# Editing an antibody Fv against a bacterial ABM domain protein

The target was a bacterial ABM domain-containing protein, possibly a single domain of it. The site spanned helices and a neighbouring strand, mixing hydrophobic and charged side chains.

Target sequence: MSNPLNEVAYCVEYFYAKPGFRDQLVQSLLKLVEPTRAEPGCLQYDLLQDQKDENLIILLVKFKNIELMNKHEHQAFVKAFAENEMKKYCEKLIWNDALGISK

Starting design: VH: EVKLVESGGGLVKPGGSLKLSCAASGFNLEYFYISWVRQTADKRLEWVASIWGEDDPLYSGSVKGRFTISRDIARNILYLQMSSLRSEDTAMYYCARKETKYSGLEHWGQGTLVTVSS VL: DVVVTQTPLSLPVSLGDQASISCRSSEVDPFLEDNELLEWYLQKPGQSPKLLIYKMSKRNPGVPDRFSGSGSGTDFTLKISRVEAEDLGVYYCFDSSHDPPKFGGGTKLEIK

In silico complex, binder last:
């Protein structure tokens, strides 16, 4: 099949905040944005809020390839969020790894 | 063209030691979740150990303290050092890789057989 | 540790039959809920296991659409709409949502 090292890696992540913890979740996720965008493999890292459910926070993630996205997920600041703030403020995480179809 | 090739299996007596290798090609071993999974004669599958990046390795309770998973990044080889072997460690040992942390084990080697017998 | 129970242990079929295999996990990760990392594998004689389904219901690339996975809570199902000869072998579910992750005991799909 295709060589995954030559394919852009996409992920869409849906963070559902625990009741009353939306602001804390957003603040914690915002701290990830600039360090992630500074990573050489990062092509997109945008934090969004659902238009109707303010407790649903969305991350749009794009990296040059799967190896660089996997390396990002292993960074200490990402692991610290996942092990601490995410468990404290987030009720549920849904994510989709994706391939690009359009140019 | 991800490929995983296990080797180092064989016959060993209880209490003995054996080191398995998994040669990886088509990807950089450092940046992927790699696991050892074993299959006993009754066809049961058991997760044995996993390693991811610079994290401490994880081990099943049945092998913790006796087995050590490690990597040679320069050679792109995964290892399983087994010691204090028991008859219940007899199995076909596979290495297997996830595409992402949250995917399944998309790639498996052919396995290497370990027989622990007196 | 999570306990993963797979039934039946043996499933005799005729080619063209529907087949259904059940997997039950003793715990669910409340954080994952409907996103349990529940996987299905097929192992044919003399081969390594092959991934069929991940994240409960997503087909691995190249897996025919006659395979479908579903579930919620602690109960998960793999269905094969029309069994073909190439589908014969041993099926395993794998719950990788927990530490340690656990395989089910296996279900042998075989000809009556």
């Amino acid at each position: 099949m295709s060589n995954p090292l030559n394919e852009v890696a996409y992920c869409v992540e849906y963070f559902y905040a625990k009741p009353g913890f939306r602001d804390q979740l957003v603040q914690s996720l915002l701290k990830l944005v600039e360090p992630t965008r500074a990573e050489p493999g990062c092509l997109q890292y945008d934090l969004l809020q659902d238009q109707k459910d303010e407790n649903l926070i969305i991350l749009l993630v794009k990296f040059k390839n799967i190896e660089l996205m996997n390396k990002h997920e292993h960074q200490a600041f990402v692991k610290a969020f996942a092990e601490n703030e995410m468990k404290k403020y987030c009720e549920k995480l849904i994510w989709n790894d994706a391939l690009g179809i359009s140019k | 063209e991800v490929k995983l090739v296990e080797s180092g299996g064989g016959l060993v007596k209880p209490g003995g030691s054996l080191k398995l290798s998994c040669a990886a090609s088509g990807f950089n071993l450092e940046y992927f979740y790699i696991s050892w999974v074993r299959q006993t004669a009754d066809k049961r599958l058991e997760w044995v150990a996993s390693i991811w990046g610079e994290d401490d390795p994880l081990y099943s309770g049945s092998v913790k303290g006796r087995f050590t998973i490690s990597r040679d990044i320069a050679r792109n080889i995964l290892y399983l050092q087994m010691s204090s072997l028991r008859s219940e460690d007899t199995a076909m040992y596979y290495c297997a890789r996830k595409e992402t942390k949250y995917s399944g084990l998309e790639h498996w080697g052919q396995g290497t057989l370990v027989t622990v017998s007196s | 540790d999570v306990v993963v129970t797979q039934t039946p242990l043996s499933l005799p079929v005729s080619l063209g039959d529907q087949a259904s295999i059940s997997c039950r996990s003793s715990e669910v990760d409340p954080f994952l809920e409907d996103n349990e990392l529940l996987e299905w594998y097929l192992q044919k004689p003399g081969q390594s296991p092959k991934l069929l389904i991940y994240k409960m219901s997503k087909r691995n690339p190249g897996v025919p659409d006659r395979f479908s996975g579903s579930g919620s809570g602690t109960d998960f199902t793999l269905k094969i709409s029309r069994v073909e000869a190439e589908d014969l072998g041993v099926y395993y579910c794998f719950d990788s949502s927990h530490d340690p992750p656990k395989f089910g005991g296996g279900t042998k799909l075989e000809i009556k």

Binder residues are labelled HC (heavy chain) or LC (light chain) and numbered sequentially along each chain. Every effect described here rested on a computed assessment of a predicted structure, and nothing was measured. Each variant was built on the running best, initially the starting design, and its edits were carried forward only where stated.

## HC Phe32→Leu

For binding to the target, HC Phe32→Leu was predicted to be harmful. The phenylalanine, in CDR-H1, had rested against target Ile66 and Glu67, and the variant could not be placed reliably. Leucine is also hydrophobic, so this helical surface may prefer a broad, flat ring.

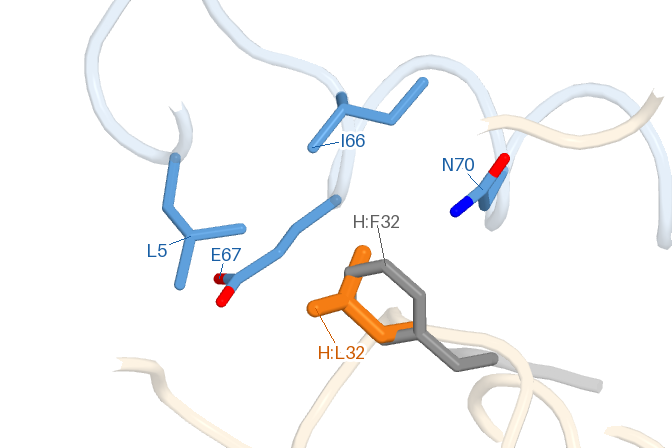
HC Phe32→Leu near target Ile66 and Glu67, with the old side chain gray, the new one orange and target residues blue. Dashes in these pictures mark polar contacts in a single prediction; some don't hold up in repeat predictions, and the text doesn't count them.

## HC Tyr31→Asn, Glu54→Ile; LC Pro30→Trp, Phe31→Leu

This variant's predicted binding was weaker than that of the running best. HC Tyr31 had lain against target Glu67 and Lys71, and HC Glu54 against target His74. In CDR-L1, Pro30 had grazed target Glu91, while LC Phe31 covered target Met86 and Cys90 through Leu93. No dependable complex emerged, and no edit could be blamed individually.

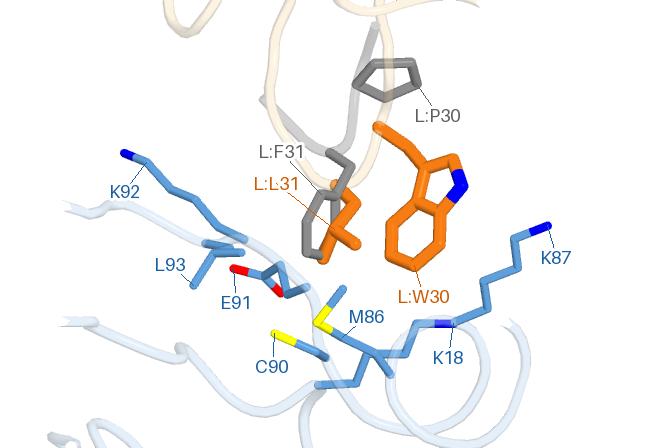
LC Phe31→Leu and Pro30→Trp near target Met86, Glu91 and Leu93.

## LC Pro30→Leu, Phe31→Trp

What this pair produced was essentially unaltered predicted binding. The leucine made no lasting contact. The tryptophan kept target Met86 and Leu93 and reached Lys87, but left Cys90 through Lys92. Meanwhile LC Asp34 gained a salt bridge to target Lys92, so gains and losses may have balanced.

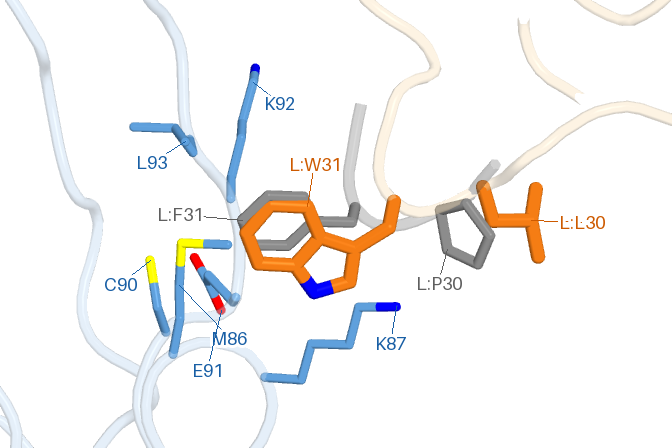
LC Phe31→Trp and Pro30→Leu near target Met86, Lys87 and Leu93.

## HC Asn28→Gly, Glu99→Leu, Tyr102→Ile; LC Lys55→Glu

The effect of these edits on the binder's modelled hold was to loosen it. HC Asn28 and Glu99 had made backbone hydrogen bonds to target Glu67 and Asn70, respectively. HC Tyr102 and LC Lys55 had both touched target Trp95, the lysine also hydrogen-bonding to its backbone. Glutamate cannot replace lysine as a donor, but an uncertain pose left that explanation untested.

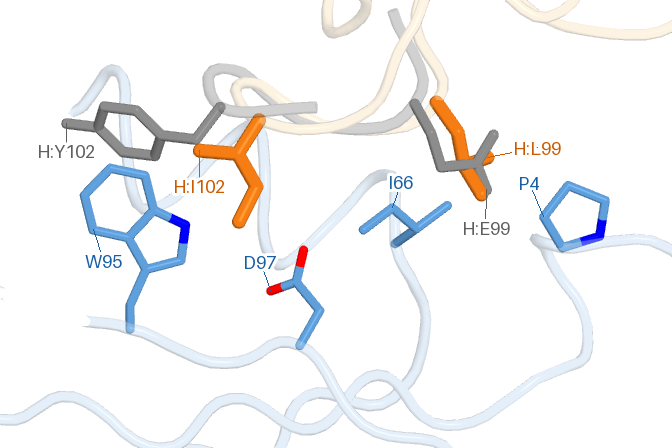
HC Glu99→Leu and Tyr102→Ile near target Ile66, Trp95 and Asp97.

## HC Phe32→Glu, Glu54→Arg, Asp55→Asn, Tyr102→Asn

These edits rendered the binder less potent in predicted binding. They removed the rings lying on target Ile66 and Trp95, along with the CDR-H2 acids beside target His74, of which HC Asp55 had paired with target Lys79. Lost packing or lost charge pairing could have mattered, though the new contacts were unresolved.

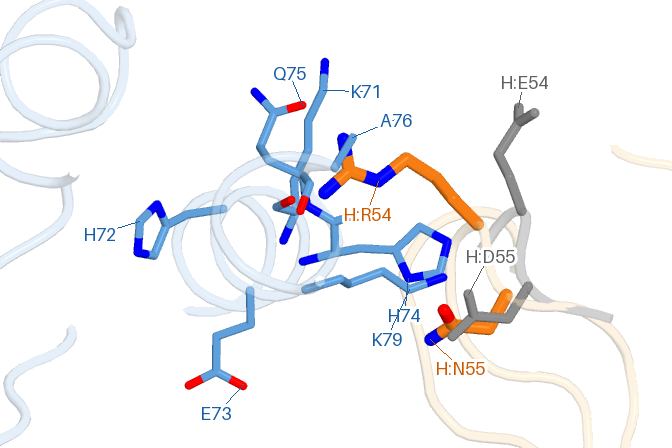
HC Asp55→Asn and Glu54→Arg, laid onto the earlier pose, near target His74 and Lys79.

## LC Phe31→Asn

Compared with the running best, LC Phe31→Asn produced looser computed binding. The variant found no convincing position on the target. A small polar amide probably could not replace the ring's hydrophobic contact with target Met86 and Leu93.

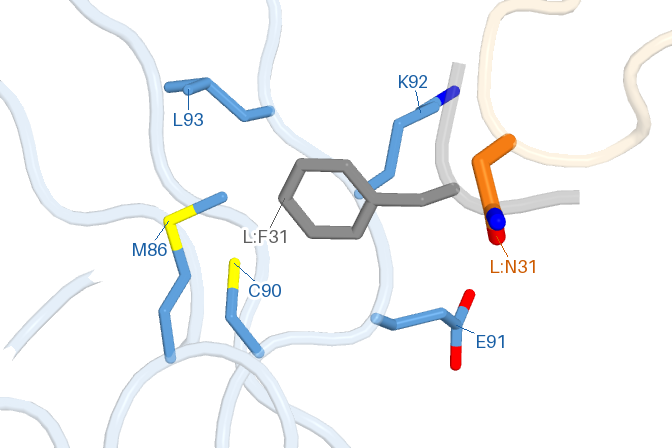
LC Phe31→Asn near target Met86, Cys90 and Leu93.

## HC Phe32→Ala, Asp55→Thr, Glu99→Asp, Thr100→Tyr

For predicted binding, this combination was harmful. In CDR-H3, Thr100 had touched target Ile66 and hydrogen-bonded to target Asp97. The variant put a bulky ring there, shortened its neighbour, stripped the HC Phe32 ring and removed the charge facing target Lys79. Its geometry was uncertain, and these effects could not be separated.

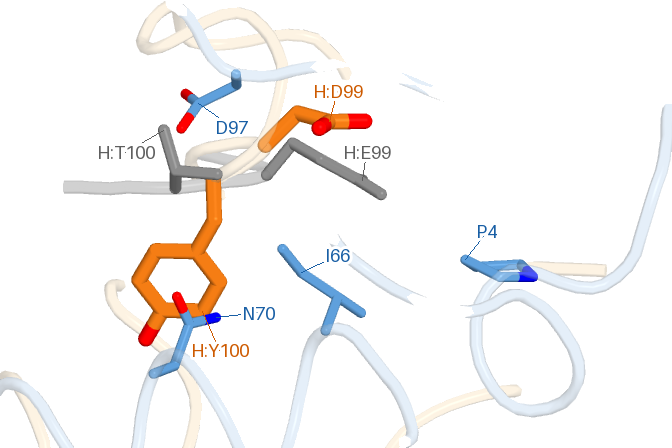
HC Thr100→Tyr and Glu99→Asp, laid onto the earlier pose, near target Ile66, Asn70 and Asp97.

## LC Leu37→Trp

The LC Leu37→Trp variant's expected binding was on par with that of the running best. Both side chains touched target Trp95, but LC Leu32 now lost that residue and LC Asn35 lost target Ile94. The larger ring seemed to displace its CDR-L1 neighbours for no net gain.

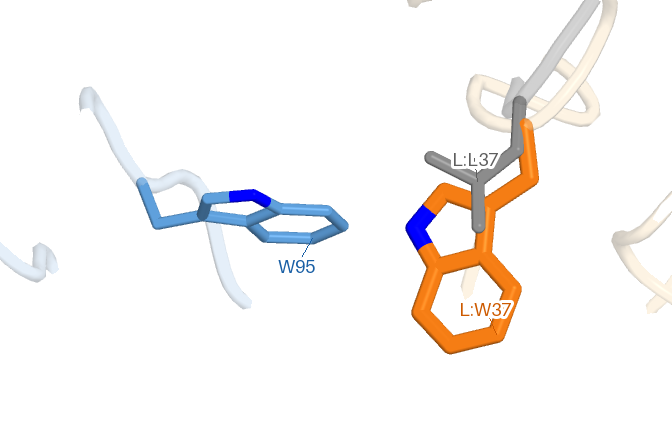
LC Leu37→Trp beside target Trp95.

## HC Tyr31→Glu, Phe32→Leu; LC Phe31→Leu, Asn35→Gln

What these edits produced was weaker predicted binding. Rings disappeared from beside target Glu67 and Met86, and the amide touching target Ile94 grew longer. No trustworthy pose remained. HC Phe32→Leu had been unfavorable alone and may have sufficed here.

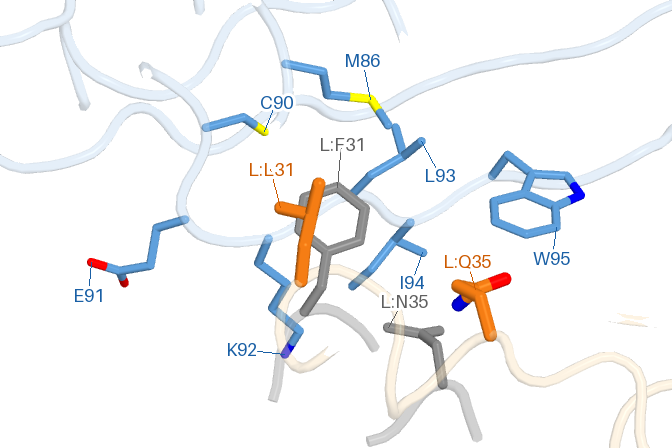
LC Phe31→Leu and Asn35→Gln near target Met86, Leu93 and Ile94.

## LC Phe31→Tyr

The change was LC Phe31→Tyr, and the modelled hold became looser. Tyrosine only adds a hydroxyl, yet the complex was no longer well defined. That polar group may have been poorly accommodated near target Met86 and Leu93. Size alone seemed a poor explanation, since tryptophan had been tolerated alongside LC Pro30→Leu.

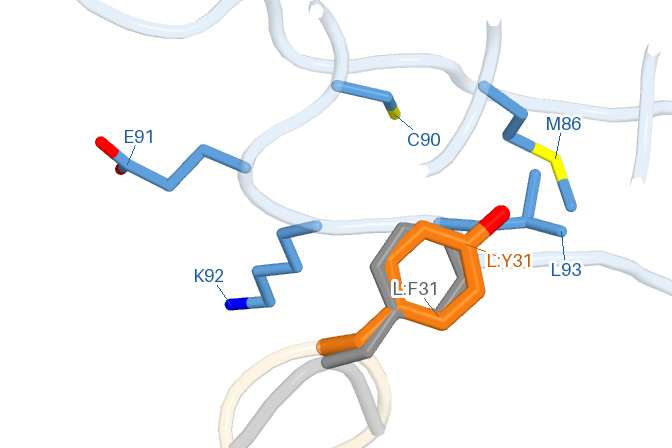
LC Phe31→Tyr near target Met86, Cys90 and Leu93.

## HC Tyr102→Trp; LC Phe31→Tyr

This pair rendered the binder less potent in computed binding. The position facing target Trp95 received a larger ring, but the binder's placement was again uncertain. That edit evidently did not rescue LC Phe31→Tyr, and its own effect remained unknown.

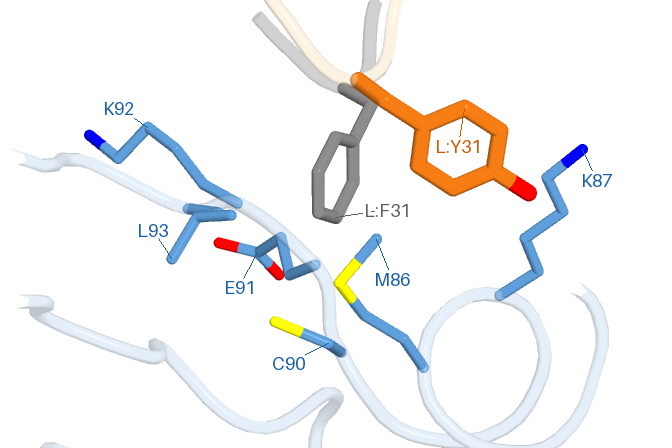
LC Phe31→Tyr near target Met86, Lys87 and Leu93.

## HC Pro57→Thr; LC Phe31→Leu

Against the running best, these edits produced looser predicted binding. HC Pro57, in CDR-H2, had no persistent target contact, which pointed to the ring lost from target Met86 and Leu93. However, replacing proline can also relax a loop, and no reliable structure distinguished the possibilities.

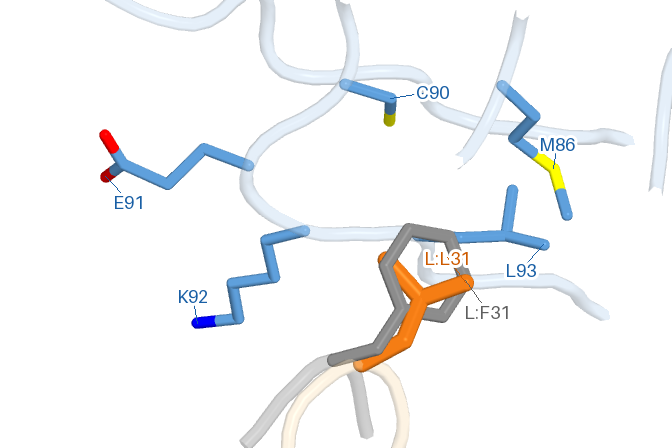
LC Phe31→Leu near target Met86, Lys92 and Leu93.

## HC Thr100→Arg

For binding to the target, HC Thr100→Arg was predicted to be highly beneficial. Threonine had reached only target Ile66 and Asp97. Arginine kept both, lay against target Met69, hydrogen-bonded to Asn70 and formed salt bridges with Glu73 and Asp97. Its long stem and positive tip probably suited this hydrophobic patch bordered by acids, outweighing the loss of HC Glu54's backbone hydrogen bond to target His74. The edit was carried forward.

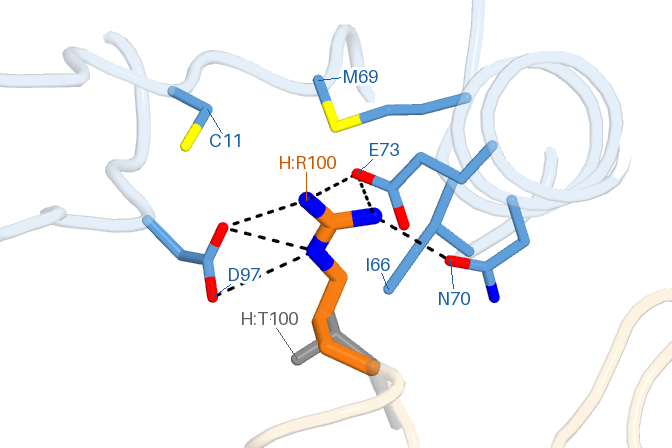
HC Thr100→Arg among target Ile66, Met69, Asn70, Glu73 and Asp97.

## HC Tyr31→Glu, Phe32→Pro, Tyr102→Asn; LC Glu33→Gln

This variant's modelled binding was far weaker than that of the new running best. LC Glu33 had made no stable contact, but the HC edits removed rings from target Ile66, Glu67, Lys71 and Trp95. Proline may also have distorted CDR-H1, and the new glutamate may have repelled target Glu67. Even with HC Arg100, no credible pose survived.

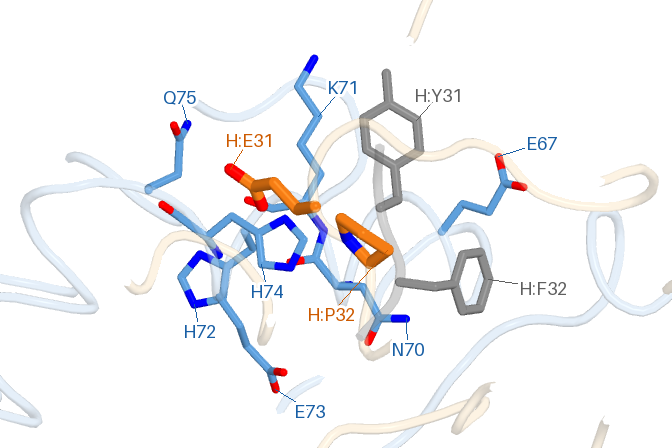
HC Tyr31→Glu and Phe32→Pro, laid onto the earlier pose, near target Glu67, Asn70 and Lys71.

## HC Tyr31→Thr, Trp52→Phe, Glu99→Arg; LC Glu33→Arg

What this set produced was roughly unaltered computed binding. HC Thr31 preserved the tyrosine's contacts and added a hydrogen bond to target Glu67. HC Phe52 touched target Asn70 and His74 but lacked tryptophan's hydrogen bond to the histidine. HC Arg99 kept the packing on target Ile66 and the backbone bond to Asn70, suggesting that charge mattered little there, while LC Arg33 stayed unengaged.

Elsewhere, HC Tyr33 and Asp55 gained interactions with target His74, and LC Asn35 with the backbone of target Leu93, without net benefit.

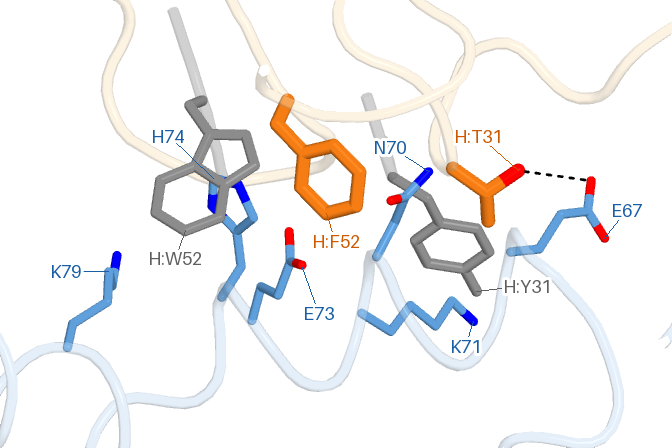
HC Tyr31→Thr and Trp52→Phe near target Glu67, Asn70 and His74.

## HC Tyr102→Gly; LC Asp34→Glu

With these changes, the binder's predicted hold became tighter. LC Asp34 had lacked a regular partner, whereas the longer glutamate formed a salt bridge with target Lys92. HC Gly102 only brushed target Trp95, but neighbouring HC Lys101 gained salt bridges to target Glu13 and Glu73, perhaps because glycine freed the loop. Neither edit was isolated, and both were carried forward.

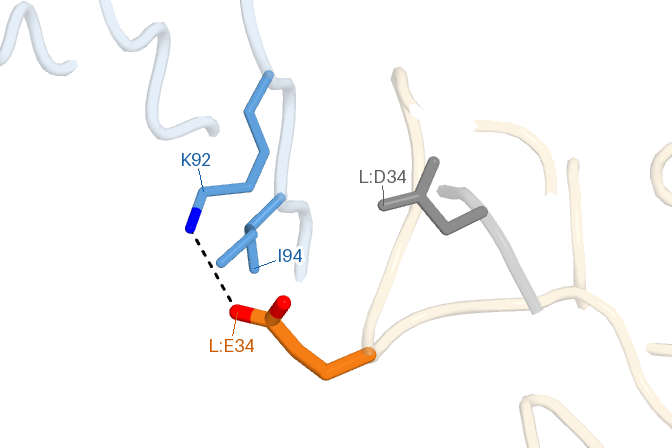
LC Asp34→Glu near target Lys92 and Ile94, with the old binder laid onto the new pose.

## HC Phe32→Tyr, Tyr33→Asp, Glu99→Leu; LC Asn35→Gln

These edits rendered the binder more potent in predicted binding. HC Tyr32 kept a ring against target Glu67 and added a hydrogen bond to it, while leaving target Ile66. LC Gln35 still touched target Ile94 and now hydrogen-bonded to the backbone of target Trp95. HC Leu99 preserved the glutamate's contacts, and HC position 33 had no consistent contact before or after.

The new hydrogen bonds may have outweighed the costs: HC Lys101 lost its salt bridges, and HC Asp56 approached the like-charged target Glu83. The edits shared the credit and were all carried forward.

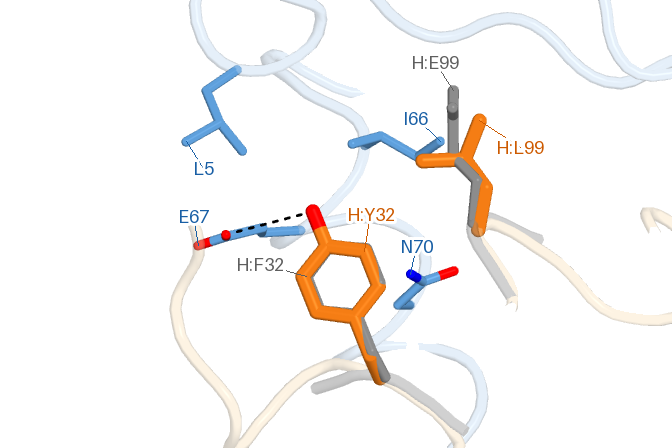
HC Phe32→Tyr and Glu99→Leu near target Ile66, Glu67 and Asn70.

## HC Glu54→Asp

Compared with the running best, HC Glu54→Asp produced about equivalent modelled binding. The glutamate no longer engaged the target steadily, and aspartate merely grazed target His74, suggesting a peripheral position. HC Asp56 ceased to sit close to target Glu83, with no evident benefit.

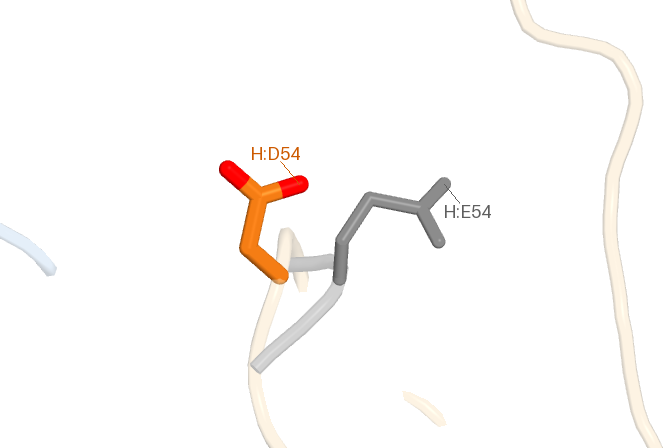
HC Glu54→Asp, with no target residue close enough to draw.

## The final design

The overall best combined HC Phe32→Tyr, Tyr33→Asp, Glu99→Leu, Thr100→Arg and Tyr102→Gly with LC Asp34→Glu and Asn35→Gln. Its predicted binding was far better than the starting design's, and its interface was modelled with confidence.

Final sequence: VH: EVKLVESGGGLVKPGGSLKLSCAASGFNLEYYDISWVRQTADKRLEWVASIWGEDDPLYSGSVKGRFTISRDIARNILYLQMSSLRSEDTAMYYCARKLRKGSGLEHWGQGTLVTVSS VL: DVVVTQTPLSLPVSLGDQASISCRSSEVDPFLEEQELLEWYLQKPGQSPKLLIYKMSKRNPGVPDRFSGSGSGTDFTLKISRVEAEDLGVYYCFDSSHDPPKFGGGTKLEIK

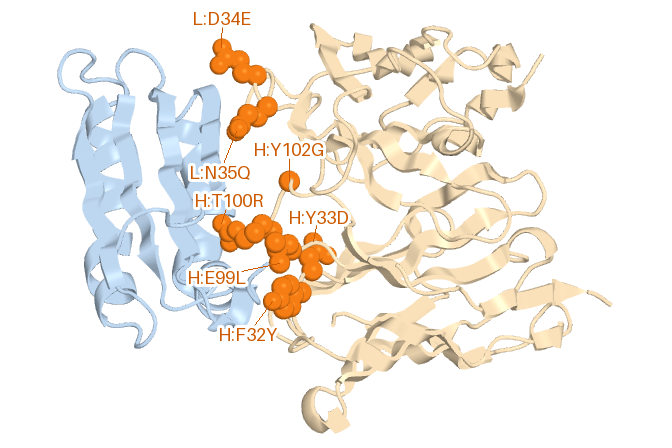
The final complex, with the target pale blue, the binder pale orange and side chains that differ from the start as orange spheres.

## What this target wanted from a binder

The predictions most clearly favored arginine at HC position 100, a long cation lying along target Ile66 and Met69 and reaching Glu73 and Asp97. They also favored aromatic rings at HC position 32, against target Glu67, and at LC position 31, over target Met86 and Leu93. The former accepted phenylalanine or tyrosine, and the latter phenylalanine or, in one pairing, tryptophan.

On the weaker evidence of grouped edits, they favored longer polar side chains along the target strand, with LC Glu34 meeting target Lys92 and LC Gln35 the backbone of target Trp95. LC Leu32, Leu37 and Lys55 and HC Lys101 surrounded that tryptophan. HC position 99, bonding through its backbone, tolerated varied side chains, and HC position 102 could do without a ring.

The predictions argued against leucine at HC position 32, asparagine, tyrosine and probably leucine at LC position 31, and stripping several interface rings at once. Extra bulk at LC position 37 brought no computed gain.